Target, a DUF7282 domain-containing protein: MKKHLMTSAFLAATLASGSALAMDNMKVGVWGDNQSVADGTVTAKKVVAEENGWLVVHRTDESGKPGPVVAHAPLRKGKNSDVAAILTEDVKSGDMLMLMLHSEDGGMKTGIFEYTLGAKEDGPIKKDGKLVMKTITAK

Starting binder, a nanobody: QVQLVESGGGLVQPGGRLRLSCAASGFNFSWFAMQWYRQSPGTERELVAAISSNGGITDYGDSVKGRFTISRDNAKTTVYLEMNSLKPEDTATYYCSAKSIFDSYWGRGTQVTVSS

Co-folded model of the target and the binder:
Amino acid sequence: MKKHLMTSAFLAATLASGSALAMDNMKVGVWGDNQSVADGTVTAKKVVAEENGWLVVHRTDESGKPGPVVAHAPLRKGKNSDVAAILTEDVKSGDMLMLMLHSEDGGMKTGIFEYTLGAKEDGPIKKDGKLVMKTITAK
Amino acid sequence: QVQLVESGGGLVQPGGRLRLSCAASGFNFSWFAMQWYRQSPGTERELVAAISSNGGITDYGDSVKGRFTISRDNAKTTVYLEMNSLKPEDTATYYCSAKSIFDSYWGRGTQVTVSS
Repeated sequence: MKKHLMTSAFLAATLASGSALAMDNMKVGVWGDNQSVADGTVTAKKVVAEENGWLVVHRTDESGKPGPVVAHAPLRKGKNSDVAAILTEDVKSGDMLMLMLHSEDGGMKTGIFEYTLGAKEDGPIKKDGKLVMKTITAK
Repeated sequence: QVQLVESGGGLVQPGGRLRLSCAASGFNFSWFAMQWYRQSPGTERELVAAISSNGGITDYGDSVKGRFTISRDNAKTTVYLEMNSLKPEDTATYYCSAKSIFDSYWGRGTQVTVSS
């Protein structure tokens, strides 16, 4: 019998398996692959957020500095799978993008990411002094 | 090297108008939001106006809404502030600023004096 997750007599084994999955799901991060964006969207494979927030897609280049915002999508606290964002401008094959975790701090203008207009609302999240993000190249 | 050079300040009568310019060089201008700040002696700098990197989004301080207009020309790497219906309270040094996530650059300022 291989239903070790569902048997009442075997709760200890089931709890150990659940604990490992819970630890993996709590690691803050952004995952995504190089991908075609010809359909006008870009997708993060997974985003784990500690609070409600935003996936924000920035242009970037070989300098590694984030540039203008070209897409965003909402995130709920916890694990978010297959997070798609609509591009607000054309992105060409070979362009580099940063898939970045941003906070949700309120403010008057959703989707503007007010830090770029001189305020600090909805700014990027850092862990250990580093941005939580993934750089990809558009196919 | 980064430079932000403001111009167009001066002395103007109440109800008058001025156009400030800020010429930028030494960085990727089209990647930065641009702002105008102002400061009078004895006060903190206050945000006057901001414009997104592509120019599509603007914001203004409450005291200047409806009177001032920010714009930019990314081909000329220049940001502008059109100031209409000027009041003595608008007297200040006006500073151009460029911001991104990690970078914050400032100009030296241009004086605007609104006085009879």

The site consisted largely of target loops. With each chain numbered sequentially, not by an antibody scheme, the binder's CDR1 residue Trp31 lay against target residues Arg59 to Asp61 and Pro66 to Pro68. In CDR2, Ala50 met target Leu117, Ile57 met target Ile112, and Asp59 formed a salt bridge with target Lys109. In CDR3, Ile101 sat among target His58, Pro66, Tyr115 and Pro124, Phe102 rested against target Pro66 and Leu131, and Asp103 paired with target Lys65.

All structures and binding outcomes here are predictions, with no measurements behind them.

## Step 1: Positions 52, 58 and 59

Changing binder Ser52 to Thr, Thr58 to Asn and Asp59 to Gly lowered predicted affinity. The variant could not be placed reliably on the target. Glycine could not keep the salt bridge to target Lys109, a plausible cost, though it was not tested alone.

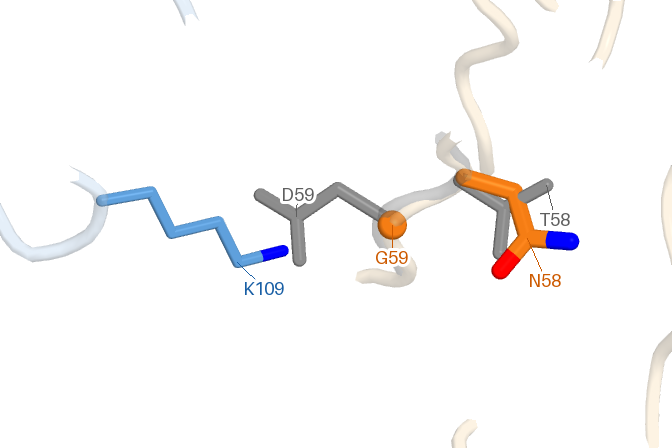
Asp59 to Gly and Thr58 to Asn, overlaid on the earlier pose near target Lys109, with old side chains gray, new ones orange and target residues blue. Dashes in these pictures mark polar contacts in a single prediction; the description keeps to bonds found in a majority of the models.

## Step 2: Positions 33, 57 and 101

With Ala33 to Ser, Ile57 to Leu and Ile101 to Phe, the nanobody was predicted to bind better. Ser33 lay against target Leu117 and hydrogen-bonded to the backbone of target Gly118, while Leu57 left target Ile112 and grazed Leu117. Phe101 kept target His58, Pro66 and Pro124 and exchanged Tyr115 for Met100 and Leu131, suggesting that the ring filled this largely nonpolar pocket more fully.

Binder Gln35 and Asn54 also gained hydrogen bonds, to the target's Leu117 backbone and Glu89 respectively, although the salt bridge of binder Asp103 was lost. No one substitution could be credited, and all three were carried forward in the best design so far.

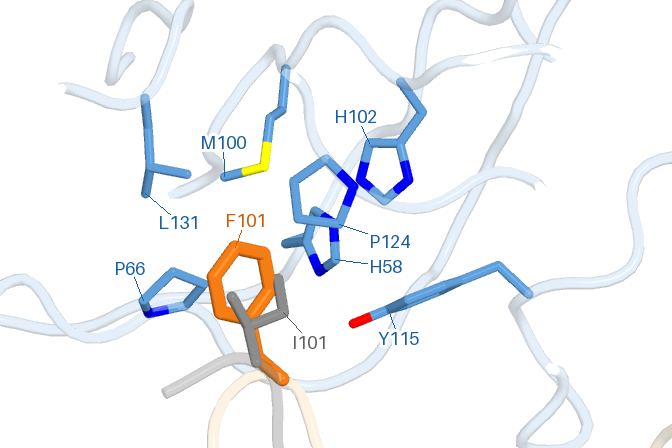
Ile101 to Phe among target His58, Pro66, Met100, Pro124 and Leu131.

## Step 3: Positions 50, 52 and 100

Ala50 to Asp, Ser52 to Gln and Ser100 to Glu were predicted to be very damaging, and no dependable pose emerged. Ala50 had adjoined target Leu117, so a carboxylate pressed against that hydrocarbon side chain may have contributed.

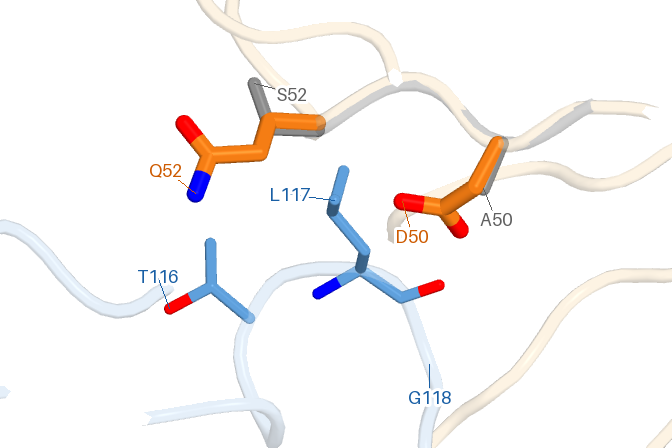
Ser52 to Gln and Ala50 to Asp, overlaid on the earlier pose beside target Thr116, Leu117 and Gly118.

## Step 4: Position 101

Phe101 to Glu alone made predicted affinity fall sharply. The binding mode became uncertain, probably because an acid would pay heavily to shed water in the pocket lined by target Pro66, Met100 and Leu131.

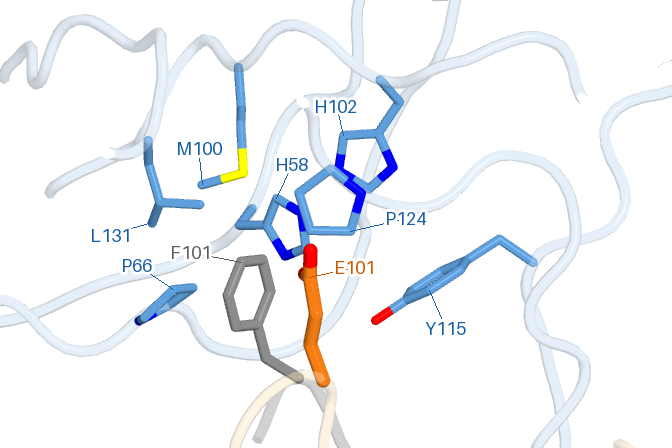
Phe101 to Glu among target His58, Pro66, Met100 and Leu131.

## Step 5: Position 52

Ser52 to Leu was predicted to destabilize the complex greatly. Serine had only brushed target Thr116 and Leu117. Leucine may have been too bulky or too nonpolar there, but without a trustworthy pose the cause stayed open.

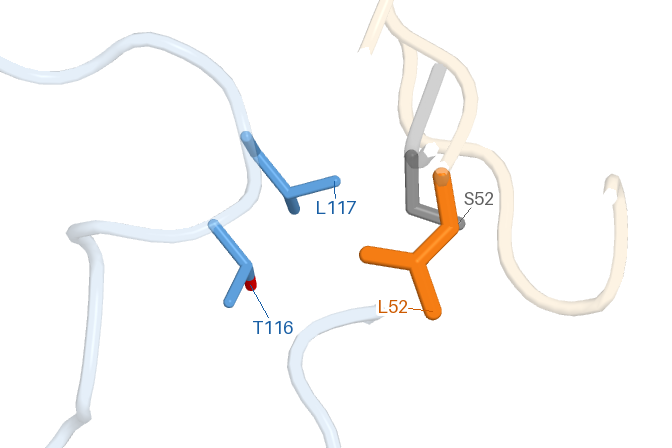
Ser52 to Leu beside target Thr116 and Leu117.

## Step 6: Position 58

The predicted effect of Thr58 to Gly was negative. Both residues made only marginal contact with target Leu117, so the contacts did not explain it. Glycine may have loosened the binder's backbone.

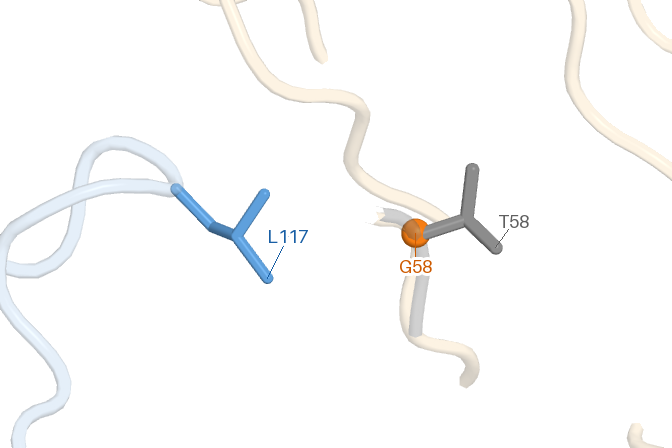
Thr58 to Gly near target Leu117.

## Step 7: Positions 33, 57 and 101

A variant with Ser33 to Arg, Leu57 to Phe and Phe101 to Leu was predicted to bind far worse. It had no well-defined placement. Arginine may not have fitted where serine had approached target Leu117 and Gly118, and the pocket was also deprived of its aromatic partner.

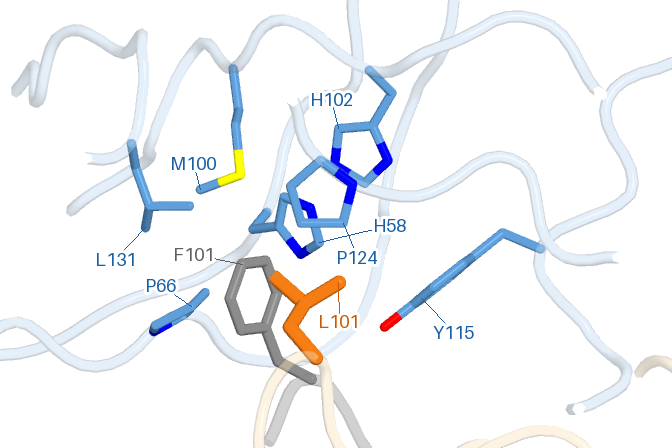
Phe101 to Leu among target His58, Pro66, Met100 and Pro124.

## Step 8: Positions 32, 33 and 101

Phe32 to Tyr, Ser33 to Ala and Phe101 to Ile had a strongly negative predicted effect, leaving the pose unresolved. Two of these reversed substitutions from step 2, presumably giving up their contacts. Phe32 had made no steady target contact, so any effect there may have been indirect.

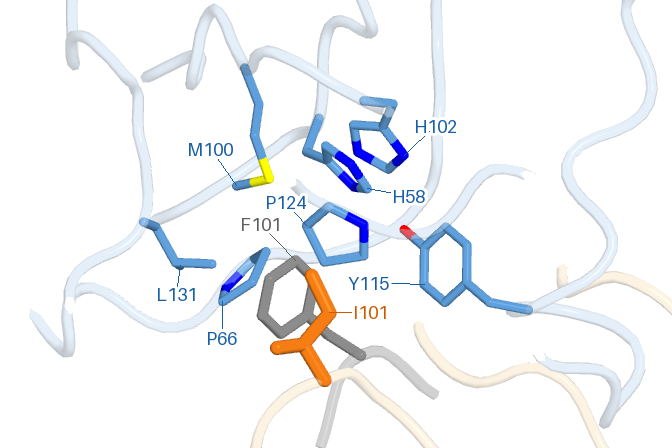
Phe101 to Ile among target His58, Pro66, Met100 and Tyr115.

## Step 9: Position 101

Phe101 to Pro was predicted to be severely damaging. No reliable complex was obtained. Proline probably could not span the pocket as phenylalanine had, and it may also have distorted CDR3.

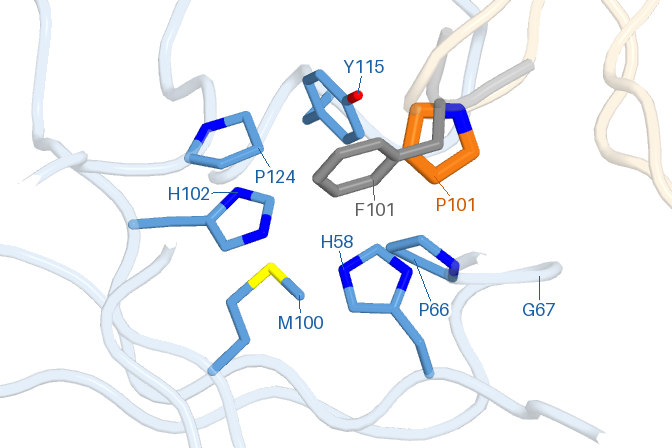
Phe101 to Pro near target His58, Pro66, Gly67 and Met100.

## Step 10: Position 101

Predicted affinity fell steeply with Phe101 to Asp, and the binder's orientation was again uncertain. As with glutamate, the likely fault was a charge where the target offered mostly nonpolar surface.

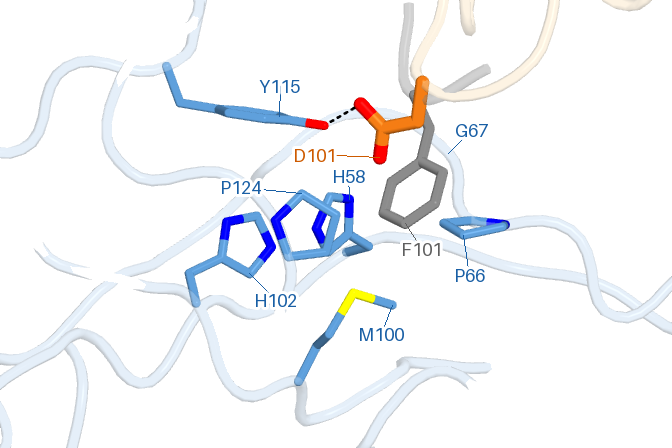
Phe101 to Asp near target His58, Pro66, Met100 and Pro124.

## Step 11: Position 54

Asn54 to Arg was predicted to destabilize the complex. The hydrogen bond to target Glu89 became a salt bridge and arginine reached target Pro68, but it also approached the like charge of target Arg59. The pose shifted: binder Ser53 gained hydrogen bonds to target Glu114, while binder Ser33 and Gln35 lost theirs to the target backbone. The new ion pair apparently did not repay these costs.

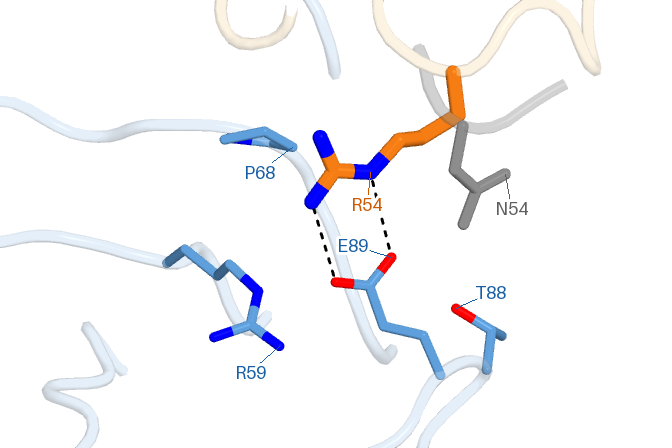
Asn54 to Arg among target Arg59, Pro68, Thr88 and Glu89.

## Step 12: Positions 31, 51 and 102

After Trp31 to Gln, Ile51 to Trp and Phe102 to Tyr, the nanobody was predicted to bind much worse, with no clear pose. Losing the broad indole over target Thr60 and Pro66 to Pro68 was one possible cause. Added bulk at binder position 51, which had scarcely reached the target, was another.

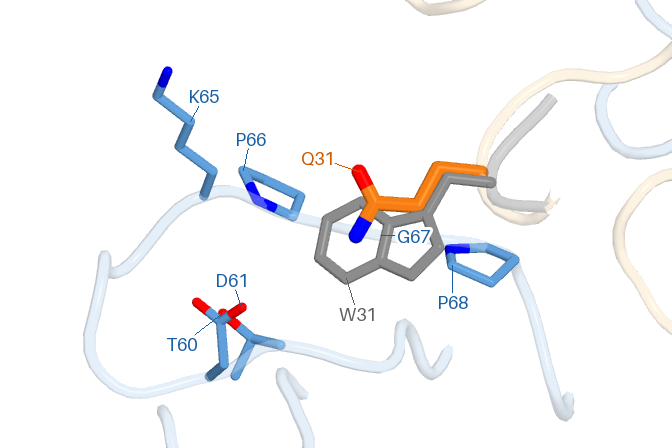
Trp31 to Gln, overlaid on the earlier pose beside target Thr60, Pro66, Gly67 and Pro68.

## Step 13: Positions 52, 58 and 59

Ser52 to Leu, Thr58 to Gln and Asp59 to Glu were together predicted to be highly damaging. All three old residues had lightly touched target Leu117, and the new ones could not be located with confidence. Leu52 had caused a large predicted loss alone and may have sufficed here.

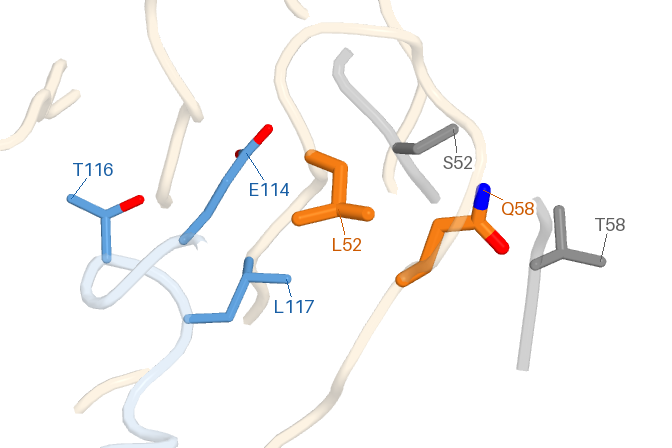
Ser52 to Leu and Thr58 to Gln near target Glu114, Thr116 and Leu117.

## Step 14: Positions 57, 99 and 101

Leu57 to Ile, Lys99 to Asn and Phe101 to Lys brought a large fall in predicted affinity. No convincing pose remained. Lys99 had hydrogen-bonded to the backbone of target Gly118 and Ala119, perhaps beyond asparagine's reach, and a charge again replaced the ring at 101.

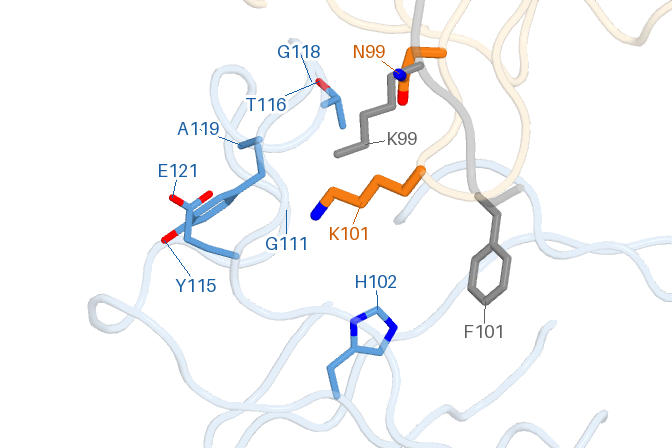
Phe101 to Lys and Lys99 to Asn near target Tyr115, Gly118 and Ala119.

## Step 15: Position 52

Ser52 to Asn was predicted to stabilize the complex greatly and became part of the best design so far. Asparagine settled against target Thr116, which serine had only skimmed. Since the similarly sized leucine had fared badly, shape and polarity probably mattered. The contacts explained the gain only partly: binder Ser33 lost its hydrogen bond to target Gly118, and binder Lys65 came near the like charge of target Lys109.

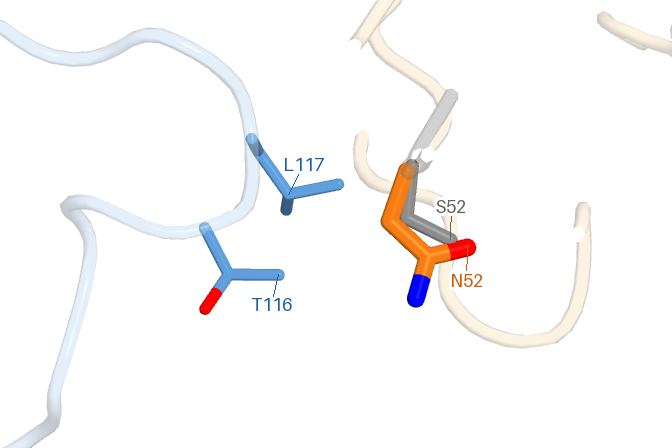
Ser52 to Asn beside target Thr116 and Leu117.

## Step 16: Positions 28, 56 and 102

Predicted affinity rose with Asn28 to Arg, Gly56 to Arg and Phe102 to Tyr, and all three were kept. From positions that had lacked steady contacts, Arg28 formed a salt bridge with target Asp61 and Arg56 hydrogen-bonded to the backbone of target Thr88. Tyr102 stayed against target Pro66. The long arginines plausibly widened the interface, although their effect was not isolated.

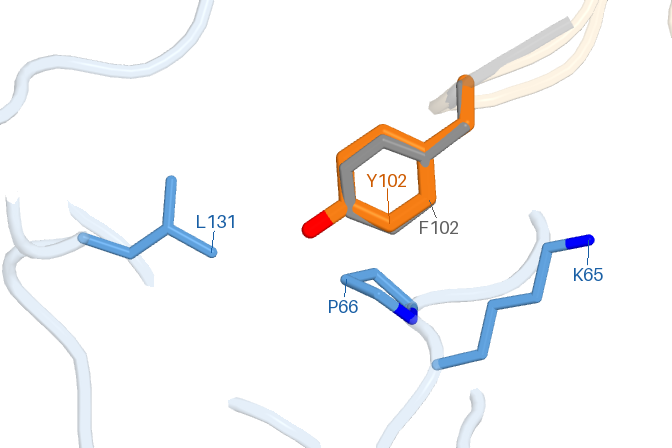
Phe102 to Tyr near target Lys65, Pro66 and Leu131.

## Step 17: Positions 33, 52 and 102

The predicted effect of Ser33 to Asp, Asn52 to Tyr and Tyr102 to Trp was strongly negative. Asp33 hydrogen-bonded to the backbone of target Leu117, Tyr52 lay against target Thr116, and Trp102 added target Lys65 and Leu131. However, binder Gln35 and Ala50 lost their hold on target Leu117, and binder Asn54 lost target Glu89. The larger side chains may have won local contacts at their neighbors' expense.

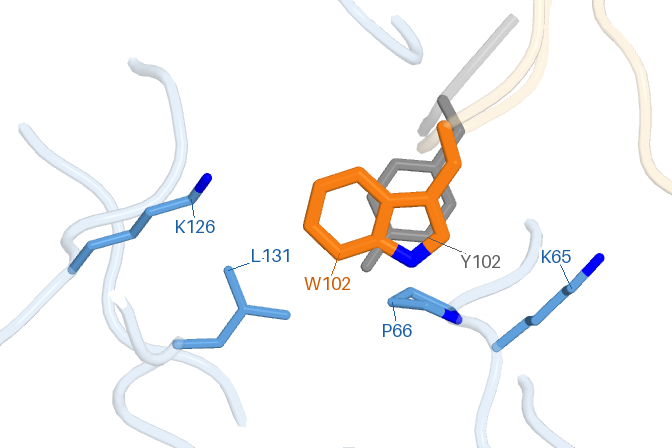
Tyr102 to Trp near target Lys65, Pro66, Lys126 and Leu131.

## Step 18: Positions 53, 56 and 101

With Ser53 to Asp, Arg56 to Thr and Phe101 to Ile, the variant was predicted to bind far worse than the best design so far. Asp53 gained a hydrogen bond to the backbone of target Val69, but Thr56 lost target Thr88 and Ile101 lost target His58. The binder also moved, giving up its links to target Glu89 and Lys109. These losses probably outweighed the contacts gained.

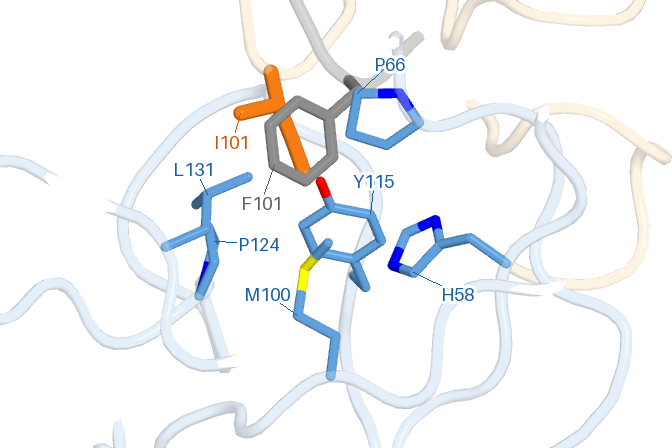
Phe101 to Ile among target His58, Pro66, Met100, Pro124 and Leu131.

## The resulting design

The best design overall came from step 16 and was predicted to bind far better than the start. It carried Asn28 to Arg, Ala33 to Ser, Ser52 to Asn, Gly56 to Arg, Ile57 to Leu, Ile101 to Phe and Phe102 to Tyr.

Final sequence: QVQLVESGGGLVQPGGRLRLSCAASGFRFSWFSMQWYRQSPGTERELVAAINSNGRLTDYGDSVKGRFTISRDNAKTTVYLEMNSLKPEDTATYYCSAKSFYDSYWGRGTQVTVSS

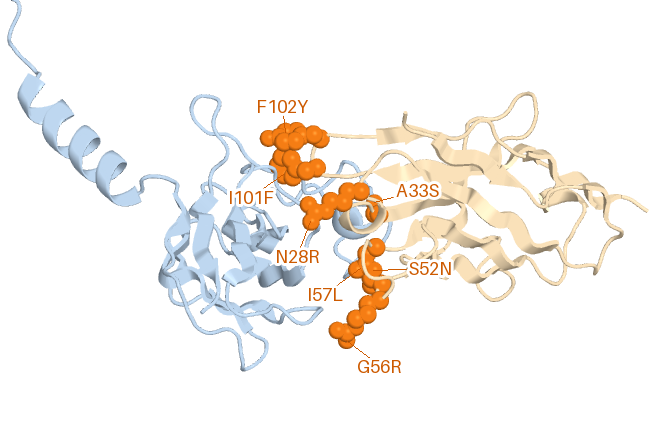
The final complex, with the target pale blue, the binder pale orange and side chains that differ from the start as orange spheres.

## What the target favored

The predictions favored a nonpolar center, with binder Phe101 in the target pocket of His58, Pro66, Met100, Pro124 and Leu131, and binder Trp31 and Tyr102 against the target's Pro66 loop. Around target Thr116 and Leu117, they favored small residues at binder positions 33 and 50 and a compact amide at 52, the only gain traced to a single substitution. Polar contacts completed the preferred interface, joining binder Arg28, Asn54 and Asp59 to target Asp61, Glu89 and Lys109 respectively, and binder Gln35, Arg56 and Lys99 to the target backbone.

In the binder, the predictions argued directly against acids or proline at 101, leucine at 52, arginine at 54 and glycine at 58. Less certainly, because the evidence came from combined substitutions, they disfavored bulk or charge at 33 and 50 and the removal of Trp31. New contacts tended not to pay when they came with a shifted pose or a weaker grip on target Leu117.